The starting design was a 116-residue nanobody that sat against the β-strands of its target, a PhnB-like domain-containing protein. All structures and binding outcomes described here were predicted by computer, not measured.

Target sequence: MQVQPYVFFNGRCEEALDYYCAKLGAQVTFKMRYKEAPPDPQNQPRPGLEEKIMHASVQMGSTGWMASDGHCDPAVGPMSGFSLSLTADDTASAEKYFNALADGGQVMMPFQPTFWSKGFGMVVDRFGLMWMVTLPEG

Starting nanobody: QVQLVESGGGLVRTGGSLRLSCAASGSLGSFYLTKWYRQAPGLQREWIATILFSGRVQYASSVEGRFTGSRENEETVYLYLNNLEPEDTAVYYCEVEEIFSANSYWGQGTQVTVSS

Predicted starting complex, target first:
Amino acid sequence: MQVQPYVFFNGRCEEALDYYCAKLGAQVTFKMRYKEAPPDPQNQPRPGLEEKIMHASVQMGSTGWMASDGHCDPAVGPMSGFSLSLTADDTASAEKYFNALADGGQVMMPFQPTFWSKGFGMVVDRFGLMWMVTLPEG
Amino acid sequence: QVQLVESGGGLVRTGGSLRLSCAASGSLGSFYLTKWYRQAPGLQREWIATILFSGRVQYASSVEGRFTGSRENEETVYLYLNNLEPEDTAVYYCEVEEIFSANSYWGQGTQVTVSS
Repeated sequence: MQVQPYVFFNGRCEEALDYYCAKLGAQVTFKMRYKEAPPDPQNQPRPGLEEKIMHASVQMGSTGWMASDGHCDPAVGPMSGFSLSLTADDTASAEKYFNALADGGQVMMPFQPTFWSKGFGMVVDRFGLMWMVTLPEG
Repeated sequence: QVQLVESGGGLVRTGGSLRLSCAASGSLGSFYLTKWYRQAPGLQREWIATILFSGRVQYASSVEGRFTGSRENEETVYLYLNNLEPEDTAVYYCEVEEIFSANSYWGQGTQVTVSS
């Protein structure tokens, strides 16, 4: 049994993944647009989604997660109720990643020492995804 | 249940070429993709290429232009390794996953050794 995160960016998936590749060292190991999928009469995308991301696989360090644009339904509200936790190798990397996520985003907790970590911060990035940035137990 | 077997590894001199293959057995869905990874001793596993069910290939920048992937049929893909360097020495793995699924299947790997 395996569990992996799957994040719906609701139209901004490619922009988000490009940003994570540029700033967080992410690697997109698979990306497919709706227009690139084989024809499937039982699973037709809505018109206007042709260039949107139907599915992508993302590797960050030793772990992976998945993302797409989903159906781009305007009734779907902002992301809520979850976050991705990013453990950086050292303080310099953690600060770099936190600052990149904070740029154009909203800091929920500044990156700072806490009673449980030498560095911890919480931020909602410019794409609406909440992150925790932290350091290995030390 | 899917089983994967990589083959085609071996010892080759710098500048040489090899063809790796990944053969799948068992039932695969219609929307699966095959990825190639490699792992050198003491390093993390590195993604190299993804071969789509259409046969189109997506490459990591580290190997683009030197490595070429192809799909022979629904069960078999190849990875052509050209202009090999000692830094390409690693165990090469194939992995099959279905889109929208957390499930993935891994082969046991094939050793590629590049001598100077």

Residues are numbered sequentially along each chain, not by an antibody convention. Binder Leu33, Thr50, Leu52 and Ile99 gathered around target Phe30, while binder Lys35, Trp47 and Thr50 held neighboring target Thr29. In CDR3, Phe100 lay against target Tyr6, Met54 and His55. Binder Phe31 and Phe53 reached target Pro38, in a loop.

## Mutant 1: R56P/S101T

Binder Arg56, in CDR2, formed a salt bridge with Glu36 in a target helix, whereas Ser101, in CDR3, only grazed target Met66. The R56P/S101T mutant was predicted to be a worse binder than the starting design, which remained the reference, the best design so far. The mutant could not be placed reliably on the target. Proline removes the charge and constrains the backbone, a plausible cause, although the two mutations were not separated.

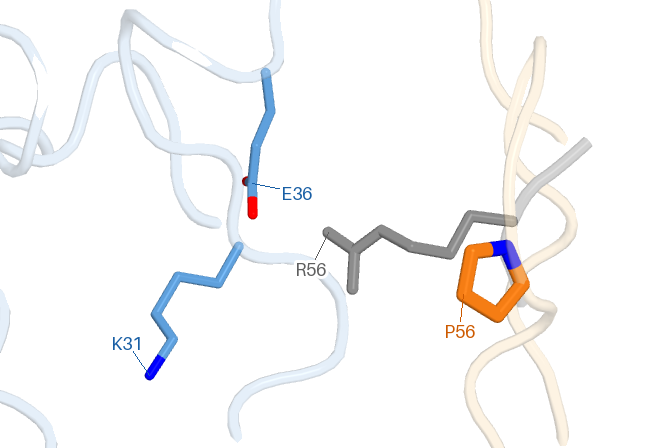
R56P near target Lys31 and Glu36, with the old side chain gray, the new one orange and target residues blue. Each close-up shows one of several predicted models, with close polar atoms joined by dashes; the discussion ignores those that don't recur across predictions.

## Mutant 2: E97S/I99N

In CDR3, Glu97 hydrogen-bonded to target Ser57, and Ile99 rested against target Phe30 and His55. With E97S/I99N, binding was expected to fall far below that of the reference. No dependable binding arrangement emerged. Serine may have been too short to keep the bond, and asparagine too polar for the aromatic surface.

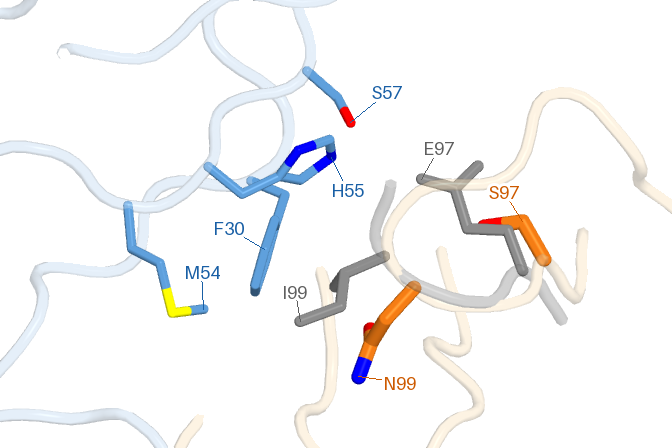
E97S and I99N beside target Phe30, Met54, His55 and Ser57.

## Mutant 3: L33D

Binder Leu33, in CDR1, touched the ring of target Phe30. According to the structural model, L33D greatly decreased binding. The orientation of the nanobody became uncertain, probably because burying a carboxylate against a nonpolar ring strips away its water without supplying a polar partner.

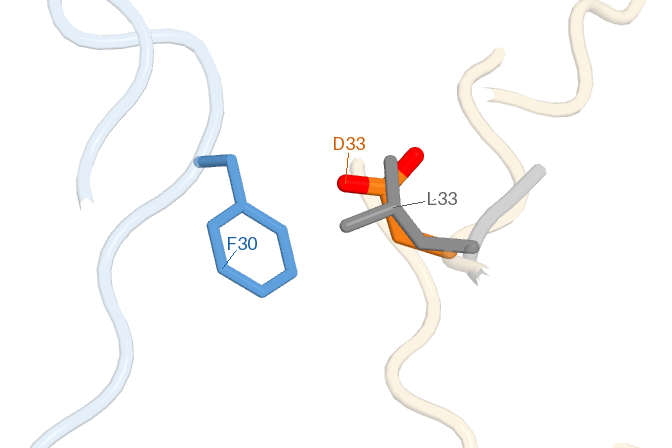
L33D beside target Phe30.

## Mutant 4: L52Y/I99M

Binder Leu52, in CDR2, contacted target Phe30 and Met32, and binder Ile99 contacted target Phe30 and His55. With L52Y/I99M, the target was predicted to be held more tightly, and this mutant became the reference.

Binder Tyr52 gave up target Met32 but kept Phe30 and hydrogen-bonded to the backbone of target Lys31. Binder Met99 added target Met54 to its predecessor's contacts. Elsewhere, binder Ser30 replaced Phe31 against target Pro38, binder Gln58 moved its hydrogen bond from the backbone of target Lys31 to that of Val28, and binder Ala102 reached target Gln4. Both tyrosine's hydroxyl and methionine's flexible reach may have helped, but neither was tested alone.

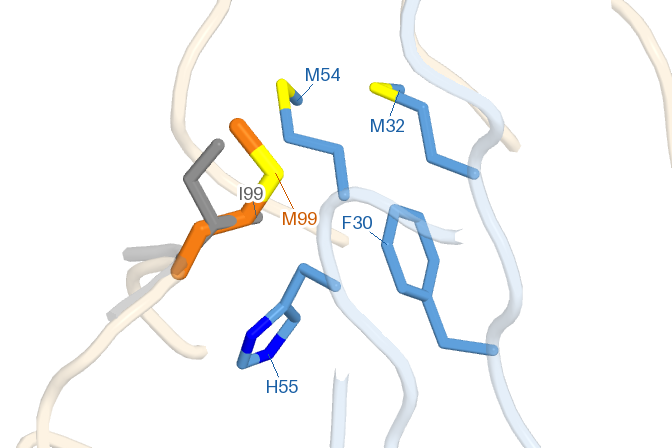
I99M among target Phe30, Met32, Met54 and His55.

## Mutant 5: L33M/M99H

Binder Leu33 and Met99 shared target Phe30, with the methionine also covering target Met54 and His55. The L33M/M99H mutant was a worse predicted binder than the reference. Binder Met33 kept its contact, but His99 merely brushed target His55, and CDR3 lost contacts with target Gln2, Gln4 and Tyr6. This pattern suggested that a rigid, polar imidazole substituted poorly for methionine, though L33M may have contributed.

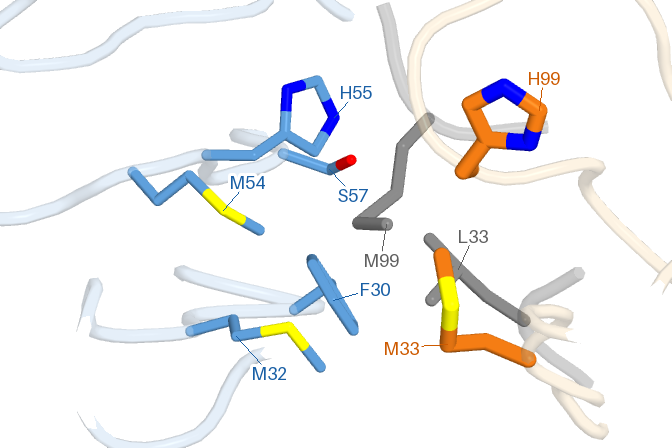
L33M and M99H with target Phe30, Met32, Met54, His55 and Ser57.

## Mutant 6: L33T/Y52E

Binder Leu33 and Tyr52 both lay against target Phe30, and the tyrosine also bonded to the backbone of target Lys31. Once L33T/Y52E was introduced, binding was expected to decrease relative to the reference. Both new residues still touched target Phe30, but the backbone bond disappeared, as did the contacts of binder Ser30 with target Pro38 and binder Gln58 with target Val28. Two smaller, more polar side chains probably made a poorer cover for the ring.

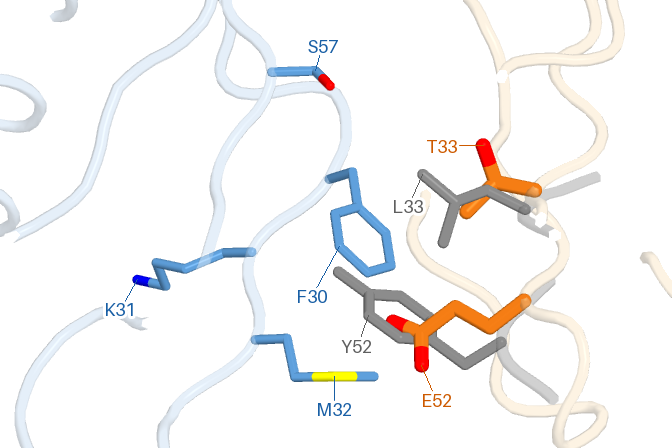
L33T and Y52E with target Phe30, Lys31, Met32 and Ser57.

## Mutant 7: Q58H/S104V

Binder Gln58, in CDR2, bonded to the backbone of target Val28, while Ser104, in CDR3, scarcely reached target Gln2. In the model, Q58H/S104V decreased binding.

Binder His58 lost the bond, whereas Val104 met target Gln4 and bonded through its own backbone to target Gln2. Hydrogen bonds also appeared to target His55, Ser57 and Gln59. However, binder Tyr52 lost its bond to target Lys31, and binder Phe100 left target Tyr6 and His55. The new polar contacts apparently did not repay these losses.

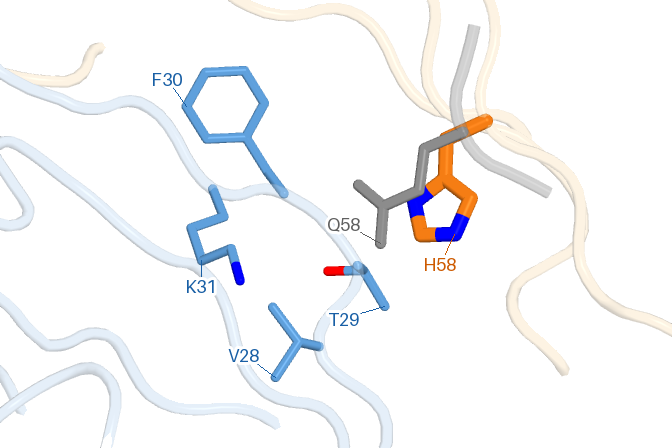
Q58H alongside target Val28, Thr29, Phe30 and Lys31.

## Mutant 8: L33R/S101G

Binder Leu33 sat against target Phe30, and binder Ser101 lightly touched target Gln4 and Met66. With L33R/S101G, the target was predicted to be held far more weakly. No reliable complex was obtained. A long, charged arginine probably fitted badly in the nonpolar cluster, and glycine may also have loosened CDR3.

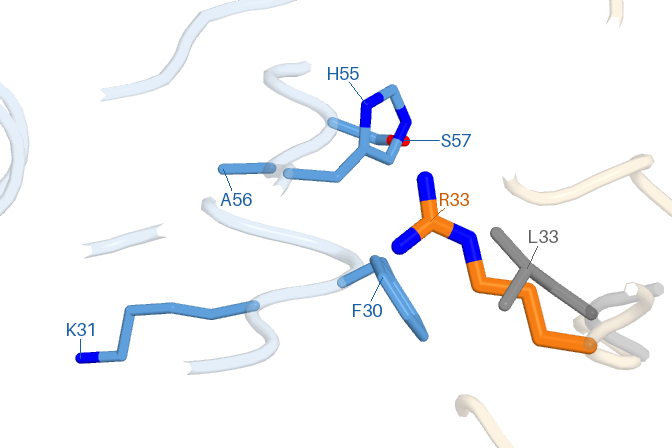
L33R, overlaid on the earlier design's pose, with target Phe30, Lys31, His55, Ala56 and Ser57.

## Mutant 9: S101V

Binder Ser101, with its marginal contacts to target Gln4 and Met66, was next changed alone. The S101V mutant was predicted to be about as good a binder as the reference and was not carried forward. Valine only skimmed target Met66, suggesting that there was little surface here for it to bury.

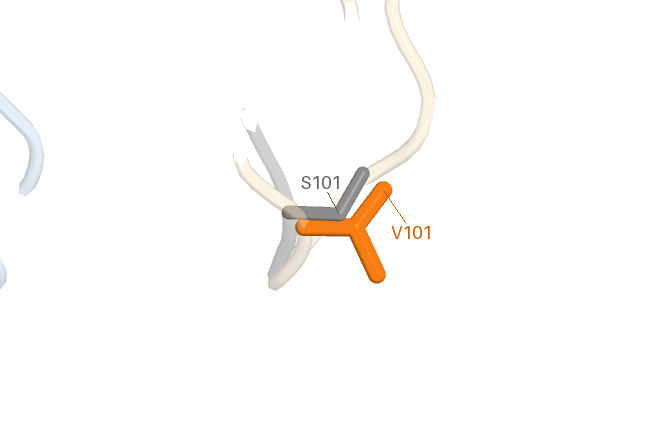
S101V, with no target residue close enough to be drawn.

## Mutant 10: S30G/R56G

In the reference, Ser30 of CDR1 touched target Pro38, and binder Arg56 hydrogen-bonded to the backbone of target Lys31. With S30G/R56G, binding was expected to decrease sharply. The model could not settle the mutant's position. Removing two contacting side chains and adding flexibility to two loops could each have been costly.

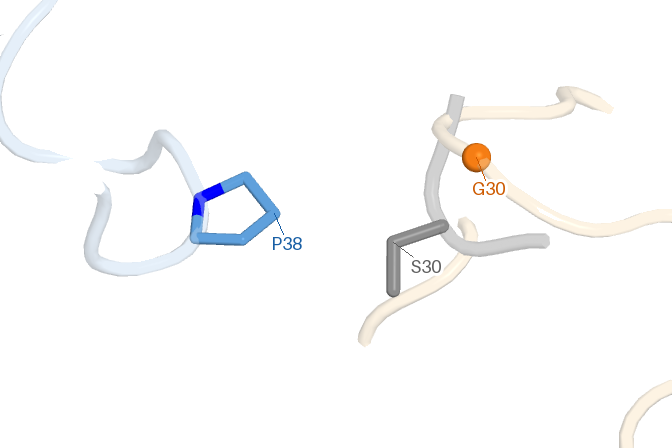
S30G, overlaid on the earlier design's pose, beside target Pro38.

## Mutant 11: T50V

Binder Thr50, in CDR2, hydrogen-bonded to the backbone of target Thr29. According to the structural model, T50V greatly decreased binding, leaving no trustworthy placement. Valine has nearly the shape of threonine but carries a methyl in place of the hydroxyl, so this single mutation pointed to the hydrogen bond as an important anchor.

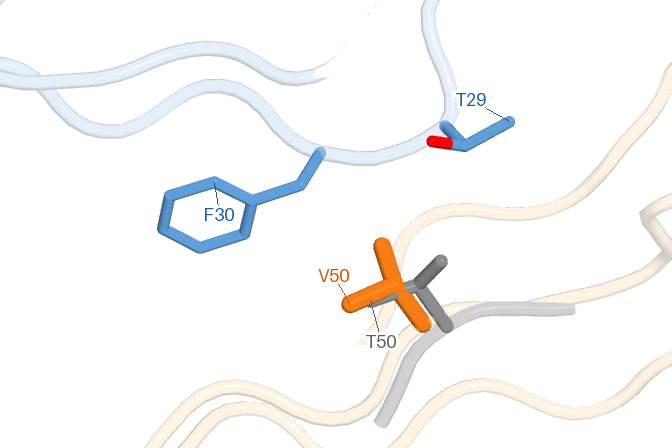
T50V beside target Thr29 and Phe30.

## Mutant 12: L33R/S104T

Binder Leu33 contacted target Phe30, while binder Ser104 lay just within reach of target Gln2. Had L33R/S104T been adopted, the predicted hold on the target would have been much weaker. Again the complex was poorly defined. Arginine had now fared badly with two different partner mutations, which, together with L33D, suggested that binder position 33 tolerated neither charge.

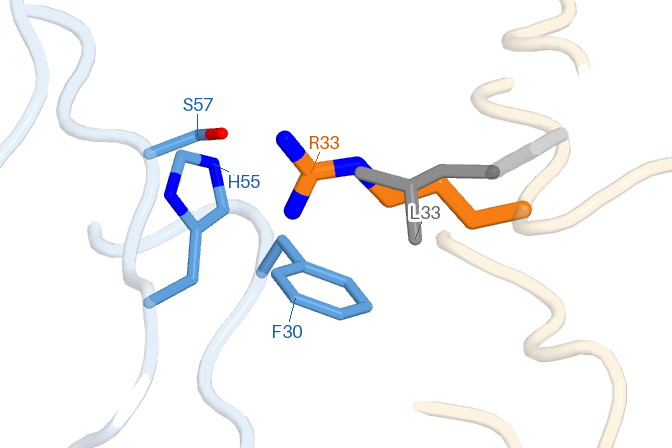
L33R, overlaid on the earlier design's pose, with target Phe30, His55 and Ser57.

## Mutant 13: L33V

Binder Leu33, against target Phe30, was shortened to valine. The L33V mutant was a better predicted binder and became the reference. Binder Val33 retained the ring contact, and the backbone of binder Phe100 gained a hydrogen bond to target His55, although binder Ser30 left target Pro38. A smaller side chain that remained nonpolar may have let CDR3 settle closer. The similarly sized threonine in mutant 6 was polar and had been accompanied by Y52E.

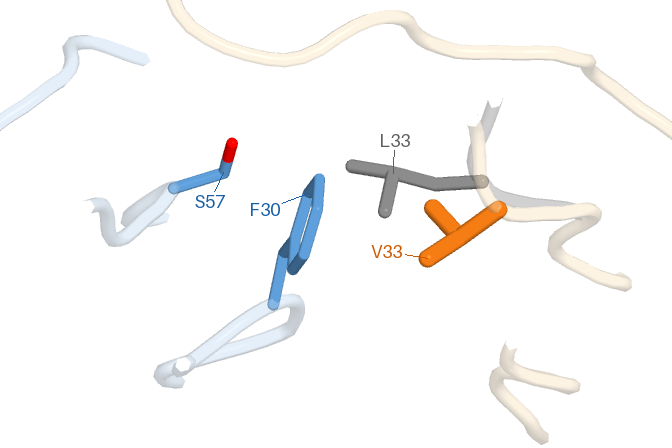
L33V with target Phe30 and Ser57.

## Mutant 14: F53Y

Binder Phe53, in CDR2, leaned on target Met32 and Pro38. With F53Y, binding was expected to decrease relative to the new reference. The tyrosine made no persistent contact, and the bond from binder Phe100 to target His55 was lost. The added hydroxyl may have been hard to accommodate against two nonpolar residues.

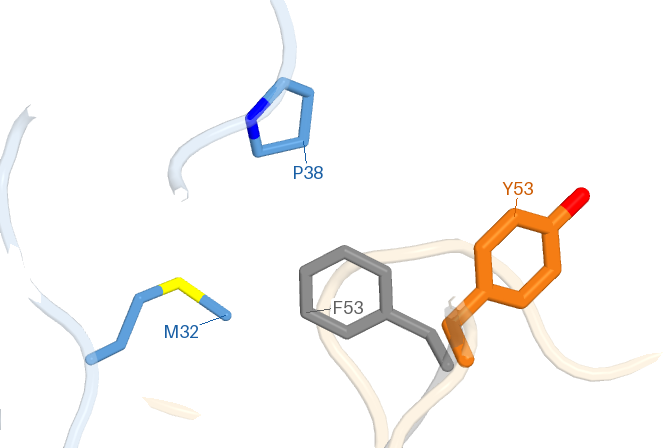
F53Y near target Met32 and Pro38.

## Mutant 15: F31Y/S104K

In this reference, Phe31 of CDR1 again touched target Pro38, and binder Ser104 had no lasting contact. In the model, F31Y/S104K strongly decreased binding. No convincing bound structure emerged, so the contacts could not show whether the hydroxyl, the new charge or both were responsible.

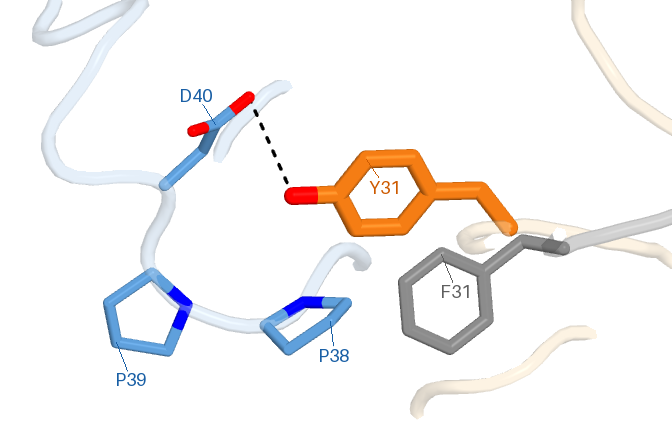
F31Y near target Pro38, Pro39 and Asp40.

## Mutant 16: F31W/A102G

Binder Phe31 rested on target Pro38, and Ala102, in CDR3, on target Gln2 and Val3. With F31W/A102G, the target was predicted to be held more tightly, and both mutations were kept. Binder Trp31 had no stable contact, but binder Ser30 returned to target Pro38, and the backbone of binder Gly102 hydrogen-bonded to target Gln4. Losing the methyl group may have allowed that backbone to approach, although neither mutation was isolated.

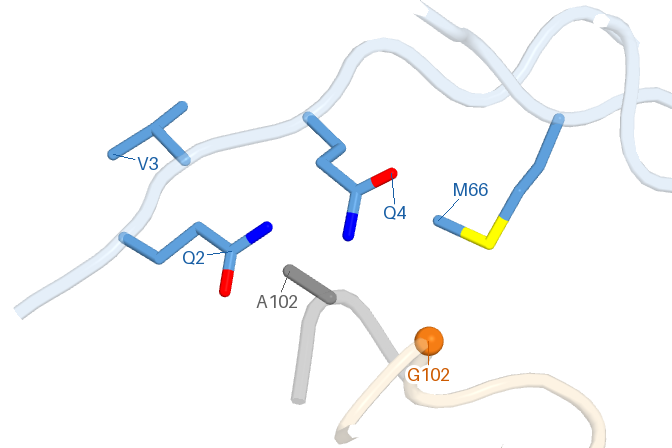
A102G with target Gln2, Val3, Gln4 and Met66.

## The resulting design

Mutant 16 was the best overall, carrying F31W/L33V/L52Y/I99M/A102G. It was predicted to bind far better than the starting design, and its interface was modelled with confidence.

Final sequence: QVQLVESGGGLVRTGGSLRLSCAASGSLGSWYVTKWYRQAPGLQREWIATIYFSGRVQYASSVEGRFTGSRENEETVYLYLNNLEPEDTAVYYCEVEEMFSGNSYWGQGTQVTVSS

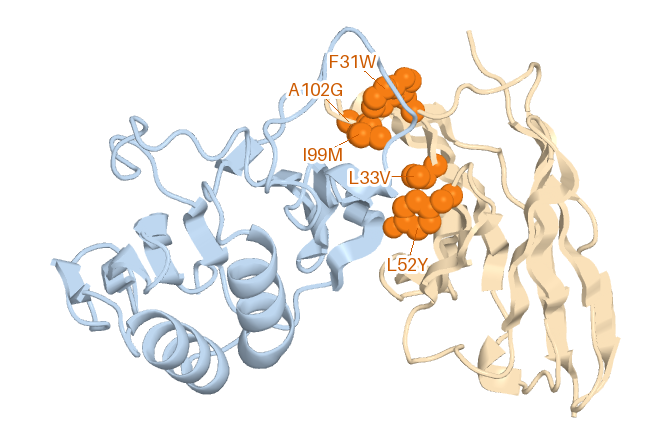
The whole final complex, with the target pale blue, the binder pale orange and side chains that differ from the start as orange spheres.

The predictions favored an uncharged, largely nonpolar cover for target Phe30: a compact valine at binder position 33, with tyrosine at 52 and a flexible methionine at 99. Beside this cluster, the aromatic binder Phe100 covered target Tyr6, Met54 and His55.

They also favored hydrogen bonds to the backbone of the target strand, from binder Gln58 to target Val28, binder Thr50 to target Thr29, and binder Tyr52 and Arg56 to target Lys31. The evidence was clearest for the threonine hydroxyl. Further support came from binder Lys35 and Trp47 at target Thr29, binder Glu97 at target Ser57, and the salt bridge from binder Arg56 to target Glu36. At the edges, the small binder residues Ser30 and Gly102 met target Pro38 and Gln4.

The binder changes most clearly disfavored were charge at position 33, loss of the hydroxyl at 50 and addition of one at 53. Paired mutations also argued, less directly, against polar residues at 99, glutamate at 52, proline or glycine at 56, histidine at 58, and F31Y with S104K. Extra hydrogen bonds elsewhere brought no predicted benefit when the strand bonds and aromatic packing were disturbed.